# Side-chain changes in a minibinder against a Penicillium DUF2087 domain-containing protein

Target sequence: MLHGSDSGIPLLSHSIELLASRRQSVYPLSSAEIISEILTSGADPNQPYQGLNGKEQTPWLVVLDYLREADRRRWIEYYDTSEHGTSRLAVIISLFIQHGADPNGLLVETKFDPSASALEIITAIYRKYAAPEFGRLRQVLIEKGALEREGHGILYQVYGT

Starting binder sequence: MKSPELRAIIRAVKNGDVSEVVKLLLKELEARGFDVSNVNVEKFSDKVIYALIALYLSYLFPDFDPDEVDFRRR

The predicted pose of the binder on its target:
């Protein structure tokens, strides 16, 4: 919740939301350095709290939701790149995984979006853009125990060339 | 920069008083209901503390202009 009461929201979640607001270019440090220090200090990427829709939320799920939104709006190919050509969002995702983010993290179905796992979102982005950092993230998730969802009827789809 | 809280934070930043900057920022975050209990700011580097402050000052005080304060030493 960025616009109303922020009671009970972990600093990690709120920092991600502020950094994702497309104001990163005005700060002297990368988003990754800020998030790294918060995680290293002991913040839990899986800390449960009540989201706006009454459903359980975690900082990891906030990151996954912003990754899906960034892909949907095509920010990954035009906006989310460091001066060294590496996706800033991919670096943040890597930090979360390194600090124990659930490799089977799942965005549950809503009225407007089908459910989507971390593995599904990252795999779709990797297939769409062939970006090597997302290929590495996919492999790390699998090594950490991410499973494909067998028998699931709706998968996140990436369209375009 | 109009509120007393924002002026105090900017003064502490300009004085290089890192512990006062952290104290004031955490006080304001807690007053707004943020959960800072899982974050040990004692472990943060000064560089990251100032970056976090710049990030949150824009949120906490909409009239704050981050270009008014250079968080790298001038």
């Amino acid at each position: 919740m960025l616009h109303g009461s922020d009671s009970g929201i972990p600093l990690l979640s709120h920092s991600i939301e502020l950094l994702a607001s497309r104001r990163q270019s005005v700060y002297p440090l990368s988003s990754a350095e800020i998030i790294s220090e918060i995680l290293t200090s002991g913040a839990d990427p899986n800390q449960p709290y009540q989201g706006l829709n009454g459903k359980e939320q975690t900082p990891w799920l906030v990151v996954l939701d912003y990754l899906r939104e960034a892909d949907r709006r095509r920010w990954i190919e035009y906006y989310d790149t460091s001066e060294h050509g590496t996706s800033r969002l991919a670096v943040i995702i890597s930090l979360f995984i390194q600090h124990g983010a659930d490799p089977n993290g799942l965005l549950v179905e809503t009225k407007f979006d089908p459910s989507a796992s971390a593995l599904e979102i990252i795999t779709a982005i990797y297939r769409k853009y062939a970006a090597p950092e997302f290929g590495r993230l996919r492999q790390v998730l699998i090594e950490k125990g991410a499973l494909e969802r067998e028998g699931h009827g709706i998968l996140y789809q990436v369209y375009g060339t | 920069m109009k509120s007393p809280e924002l002026r105090a934070i900017i003064r502490a930043v300009k004085n290089g008083d890192v512990s006062e900057v952290v104290k004031l920022l955490l006080k304001e975050l807690e007053a707004r209901g943020f959960d800072v209990s899982n974050v040990n700011v004692e472990k943060f580097s000064d560089k990251v503390i100032y970056a976090l402050i710049a990030l949150y000052l824009s949120y906490l005080f909409p009239d704050f202009d981050p270009d008014e304060v250079d968080f790298r030493r001038r």

All structures and effects reported here come from computational prediction, not measurement.

## Binder helices 2 and 3 and the loop between them

Ala51Ser/Tyr56His alters helix 3, where Ala51 packs against target Leu29 and Ile34, and Tyr56 lies on target Leu11, His14 and Leu18 while hydrogen bonding to Ser15. The mutant is computed to be favorable and becomes the reference. Ser51 keeps the target Ile34 contact, His56 keeps the bond to target Ser15, and binder Leu55 now reaches that serine too. The smaller ring may let the helix settle closer.

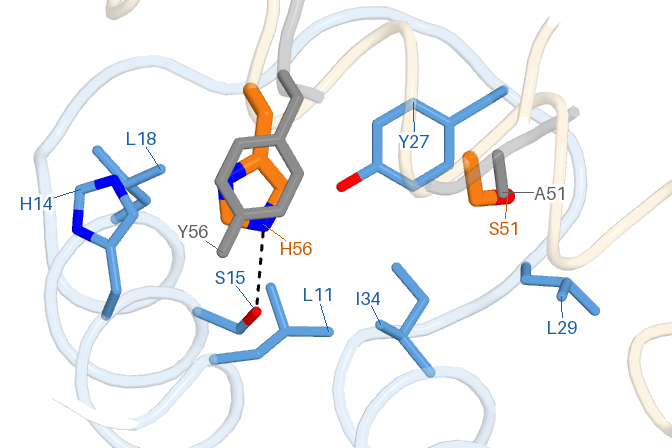
Tyr56His and Ala51Ser near target His14, Ser15, Leu18 and Ile34, with old side chains gray, new ones orange and target residues blue. Here and below, any dashes link polar atoms that lie close in one sampled model; only those that persist from model to model count as bonds in the text.

In Asn40Tyr/Tyr59His, Asn40 only grazes target Ser41, whereas Tyr59 contacts target Leu2, His14 and Leu18 and hydrogen bonds to Asp6. The result is a large predicted loss. No reliable binding arrangement emerges, so neither change can be singled out.

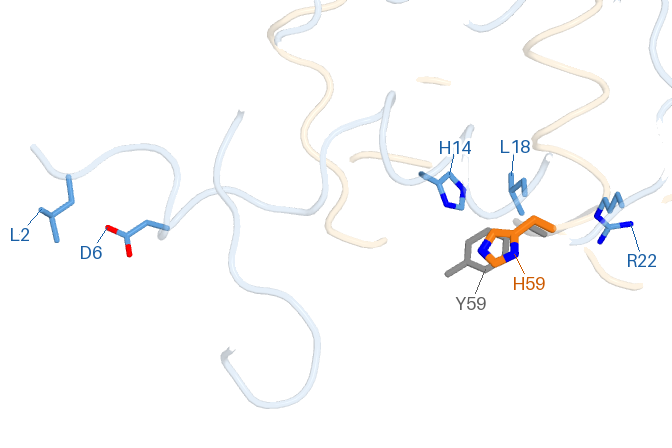
Tyr59His near target Leu2, Asp6, His14 and Leu18.

Leu26Phe/Leu29Phe replaces two helix 2 leucines that hardly reach target Leu11, the second also brushing His14. A predicted gain makes this the new reference. Both rings pack against target Leu11, probably because their larger nonpolar surfaces span a gap.

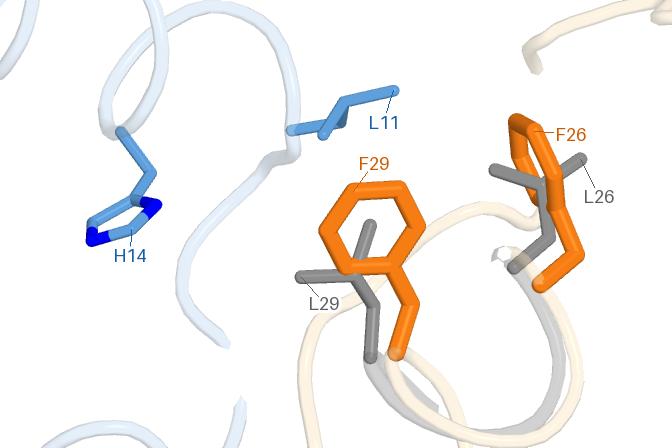
Leu29Phe and Leu26Phe beside target Leu11 and His14.

Phe29Leu/Asn38His removes one of those rings from target Leu11 and replaces a loop asparagine that hydrogen bonds to target Gln47 and the Ala43 backbone. This is computed to be unfavorable, and the reference stands. His38 keeps both bonds, but binder Leu29 makes only glancing contact and binder Gly33 loses its backbone bond to target Gly8. Poorer cover of target Leu11 is a plausible cause.

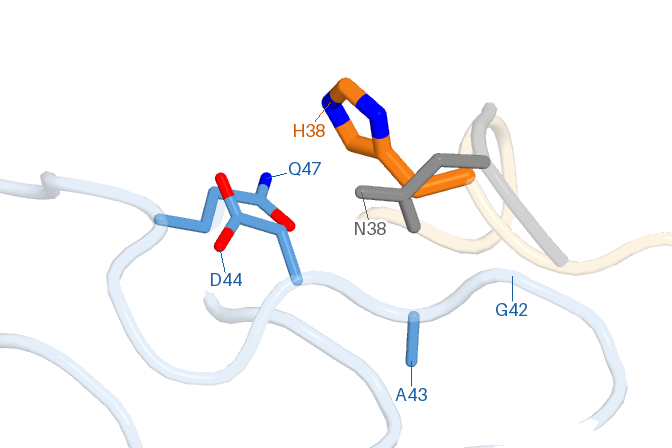
Asn38His near target Ala43, Asp44 and Gln47.

Arg32Ile/Leu55Val changes an arginine that skims target Asp6 and Ser7 and a leucine seated among target Ser15, Leu18, Leu19 and Tyr27. The predicted loss is large, and the binder cannot be placed with confidence. Valine, shorter and branched near the backbone, may fill that pocket poorly, though Ile32 could also contribute.

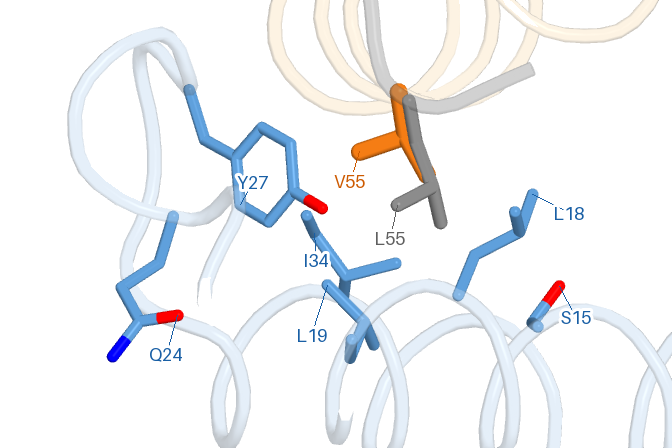
Leu55Val among target Ser15, Leu18, Leu19 and Tyr27.

Asn38His/His56Phe again replaces the partner of target Ala43 and Gln47, along with the histidine that rests on target His14 and Leu18 and bonds to Ser15. It is computed to be strongly unfavorable, with no dependable model of the complex. Since His38 was compatible with a defined interface before, suspicion falls on Phe56, which, unlike tyrosine or histidine, has no polar group for target Ser15.

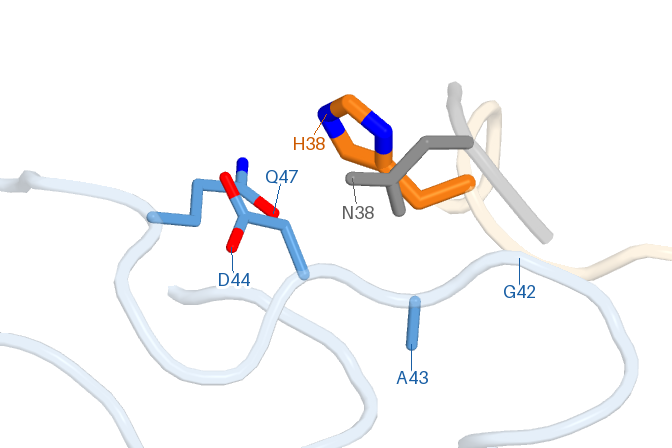
Asn38His laid onto the reference structure, near target Ala43 and Gln47.

In Ser51Met/Arg72Phe, Ser51 touches target Ile34 and hydrogen bonds to the Leu29 backbone, while Arg72, in the binder's tail, lies against target Val26. A predicted loss follows. Met51 contacts target Ser30 and Ile34, Phe72 shifts to target Tyr27, and binder Lys47 gains a salt bridge to target Glu33. These additions may not repay the lost serine bond and the extra bulk at binder position 51.

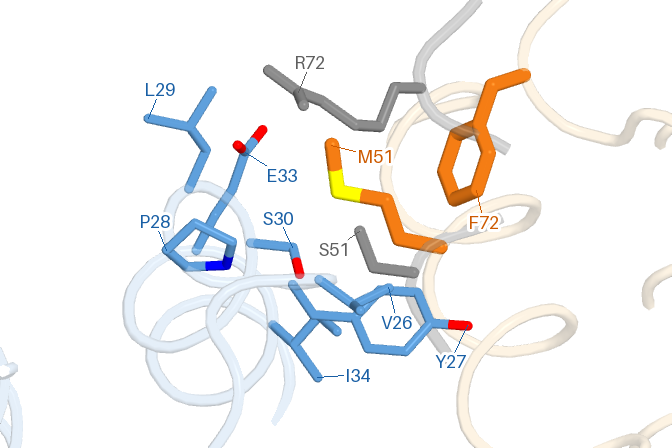
Ser51Met and Arg72Phe near target Val26, Tyr27, Leu29, Ser30 and Ile34.

## The connecting loop and the target's helical face

Gly33Asp/Phe34Ile changes a glycine that pairs with the backbone of target Gly8 and a phenylalanine touching target Asp6, Ile9 and His14. The pair is computed to be favorable and is carried forward. Asp33 pairs with the backbone of target Ile9 instead, and binder Ile34 packs on target Leu11 and His14. The loop appears to fit better around that leucine.

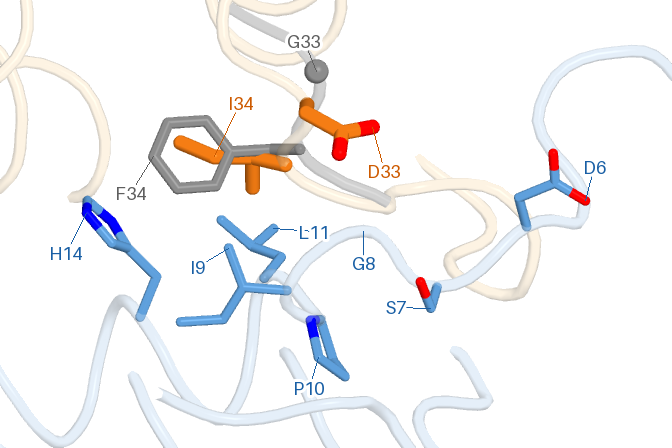
Phe34Ile and Gly33Asp near target Gly8, Ile9, Leu11 and His14.

Phe44Tyr/Leu55Phe enlarges two nonpolar residues: Phe44 covers target Glu37, Ile38 and Ser41, and Leu55 occupies its pocket beside target Leu18 and Tyr27, with a backbone bond to Arg22. The mutant shows a large predicted loss. Tyr44 retains only target Ser41, and Phe55 trades target Tyr27 and Arg22 for Ser31 and Ile34. Binder His56 also parts from target His14 and loses packing on Ser15, suggesting that added bulk displaces helix 3.

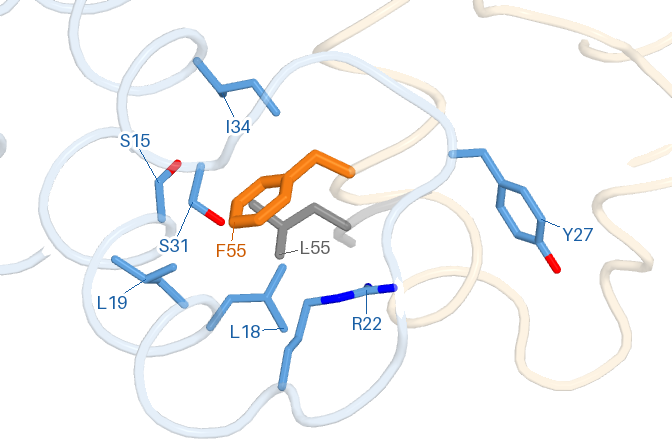
Leu55Phe among target Leu18, Leu19, Tyr27, Ser31 and Ile34.

Asn38Gln/Val48Ala lengthens the residue bonded to target Gln47 and trims a valine lying on target Leu29 and Glu37. This yields a predicted gain and a new reference. Gln38 bonds to the target Asp44 backbone and packs on Gln47, while Ala48 still touches target Glu37. Binder Lys43 now meets target Ser41, and binder Ser45 hydrogen bonds to target Glu37. Longer reach, a closer approach or both may account for the gain.

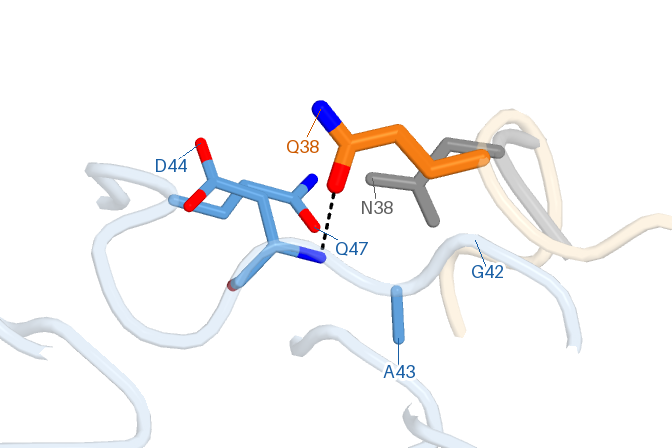
Asn38Gln near target Asp44 and Gln47.

Ala48Ile/Leu55Phe adds bulk against target Glu37 and in the pocket lined by target Ser15, Leu18, Leu19 and Tyr27. The combination is computed to be highly unfavorable. Ile48 still touches target Glu37, but Phe55 loses target Leu19, Tyr27 and Arg22. The newly gained Lys43 and Ser45 contacts vanish, as does binder Lys47's contact with target Pro28. Crowding is likely, and Phe55 is common to this mutant and Phe44Tyr/Leu55Phe.

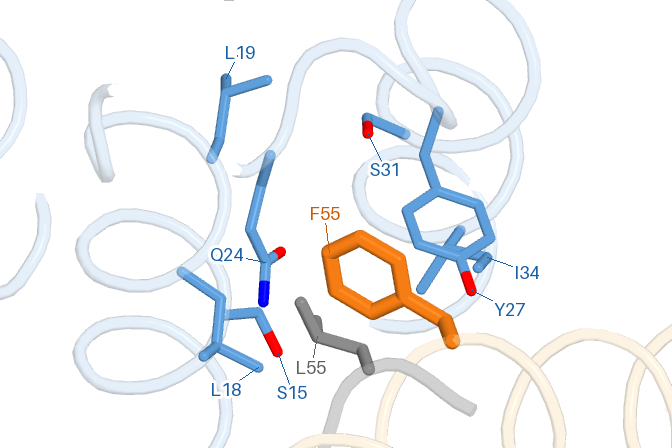
Leu55Phe near target Ser15, Leu18, Tyr27 and Ile34.

## The binder's tail and the margins of the interface

Ser58Pro/Phe71Trp involves two marginal contacts, Ser58 with target Arg22 and Phe71 with target Val26 and Pro28. The predicted effect is neutral, so the reference is kept. Pro58 packs on target Arg22, while Trp71 stays peripheral. Any benefit may be offset as binder His56 loses its bond to target His14 and binder Arg72 leaves target Val26.

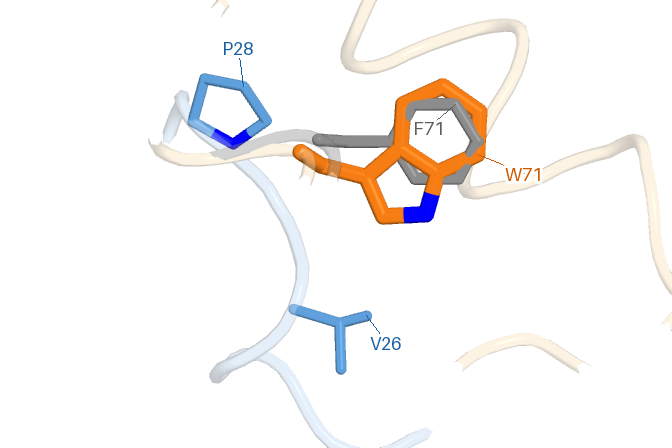
Phe71Trp beside target Val26 and Pro28.

Asp33Gly/Asn40Asp changes two loop residues that bond through their backbones to target Ile9 and Ser41, respectively. Neither gain nor loss is predicted. Asp40 keeps its bond, Gly33 loses its own, and binder Phe26 regains contact with target Leu11. Asp33 thus seems dispensable, hinting that Phe34Ile mattered more in the earlier pair.

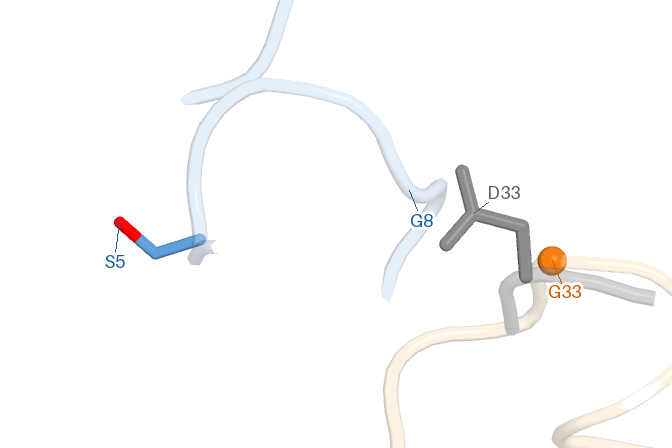
Asp33Gly near target Ser5 and Gly8.

In Asp63Gly/Phe71Trp, Asp63 has no persistent partner and Phe71 just reaches target Val26 and Pro28. The mutant is computed to match the reference, which stays. Gly63 remains free, and Trp71 now packs on both target residues, but added contact at this edge apparently counts for little.

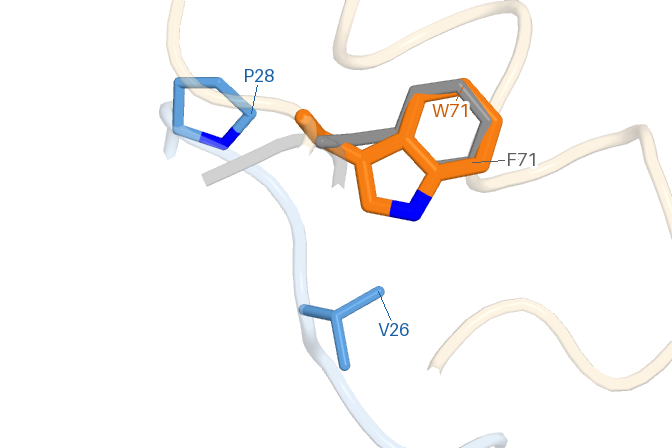
Phe71Trp with target Val26 and Pro28.

Ser51Ile/Phe71Asp replaces the serine that touches target Leu29 and Ile34 and bonds to the Leu29 backbone, together with the same lightly engaged tail ring. The outcome is a predicted loss. Ile51 contacts target Glu33 and Ile34, and Asp71 finds no lasting partner. Binder Lys47 swaps target Pro28 for a Glu33 salt bridge, while binder Leu55 and Arg72 lose target Tyr27 and Val26. As with methionine, a larger side chain at position 51 may push the binder off this target loop.

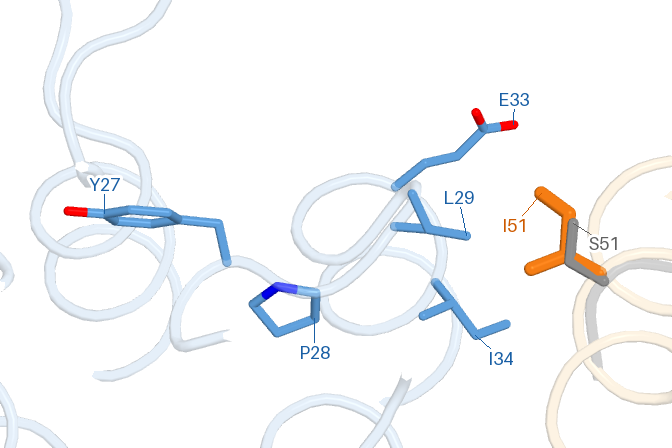
Ser51Ile near target Pro28, Leu29, Glu33 and Ile34.

Ser45Lys/Tyr59Thr changes a serine hydrogen bonded to target Glu37 and a tyrosine lying on target His14 and Leu18. The prediction is essentially unchanged, as is the reference. Lys45 forms a salt bridge with target Glu37, while Thr59 makes little contact and binder His56 loses its bond to target His14. These effects may cancel. Tyr59 is evidently not essential here, which casts some suspicion on Asn40Tyr in the earlier pairing.

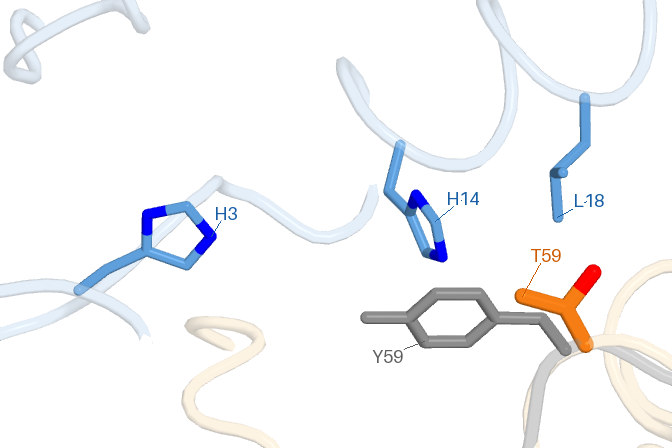
Tyr59Thr near target His3, His14 and Leu18.

Ile34Val/Phe44Leu shrinks two loop residues, one on target Leu11 and His14, the other on target Glu37, Ile38 and Ser41. It is computed to be neutral and is not retained. Val34 keeps target Leu11, which binder Val39 now also touches, and Leu44 keeps target Glu37 and Ser41. Enough nonpolar cover probably remains.

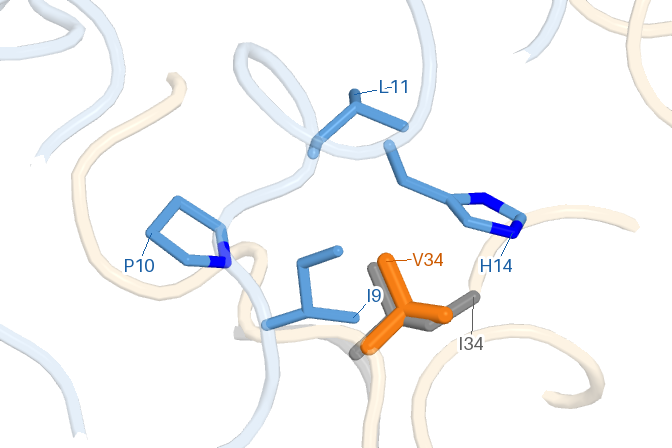
Ile34Val near target Ile9, Leu11 and His14.

## The interface as a whole

The best design carries Leu26Phe/Leu29Phe/Gly33Asp/Phe34Ile/Asn38Gln/Val48Ala/Ala51Ser/Tyr56His. It represents a large predicted gain over the start, and its interface is modelled with confidence.

Final binder sequence: MKSPELRAIIRAVKNGDVSEVVKLLFKEFEARDIDVSQVNVEKFSDKAIYSLIALHLSYLFPDFDPDEVDFRRR

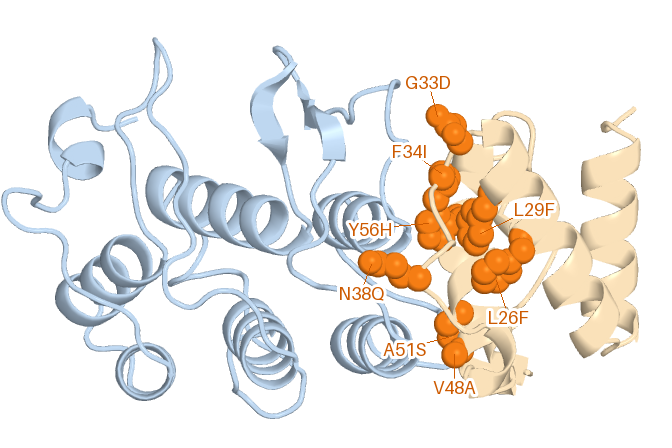
The final complex, with the target pale blue, the binder pale orange and side chains that differ from the start as orange spheres.

Because changes came in pairs, individual preferences are inferred. The predictions favor nonpolar cover of target Leu11 by binder Phe29 and an isoleucine or valine at position 34, in a loop whose backbone pairs with target Ile9, Leu11 and Ser41. On helix 3 they favor leucine at 55 for the pocket of target Leu18, Leu19 and Tyr27, and a polar ring, histidine, at 56 facing target His14 and Ser15. Small residues suit binder positions 48 and 51, with Ser51 bonding to the target Leu29 backbone. Binder Gln38 suits target Asp44 and Gln47, and phenylalanine or leucine at 44 covers target Glu37 and Ser41.

The predictions argue against bulk at binder positions 48 and 51, valine or phenylalanine at 55, phenylalanine at 56 and, less certainly, tyrosine at 40 or 44. A larger ring at tail position 71 brings no predicted benefit.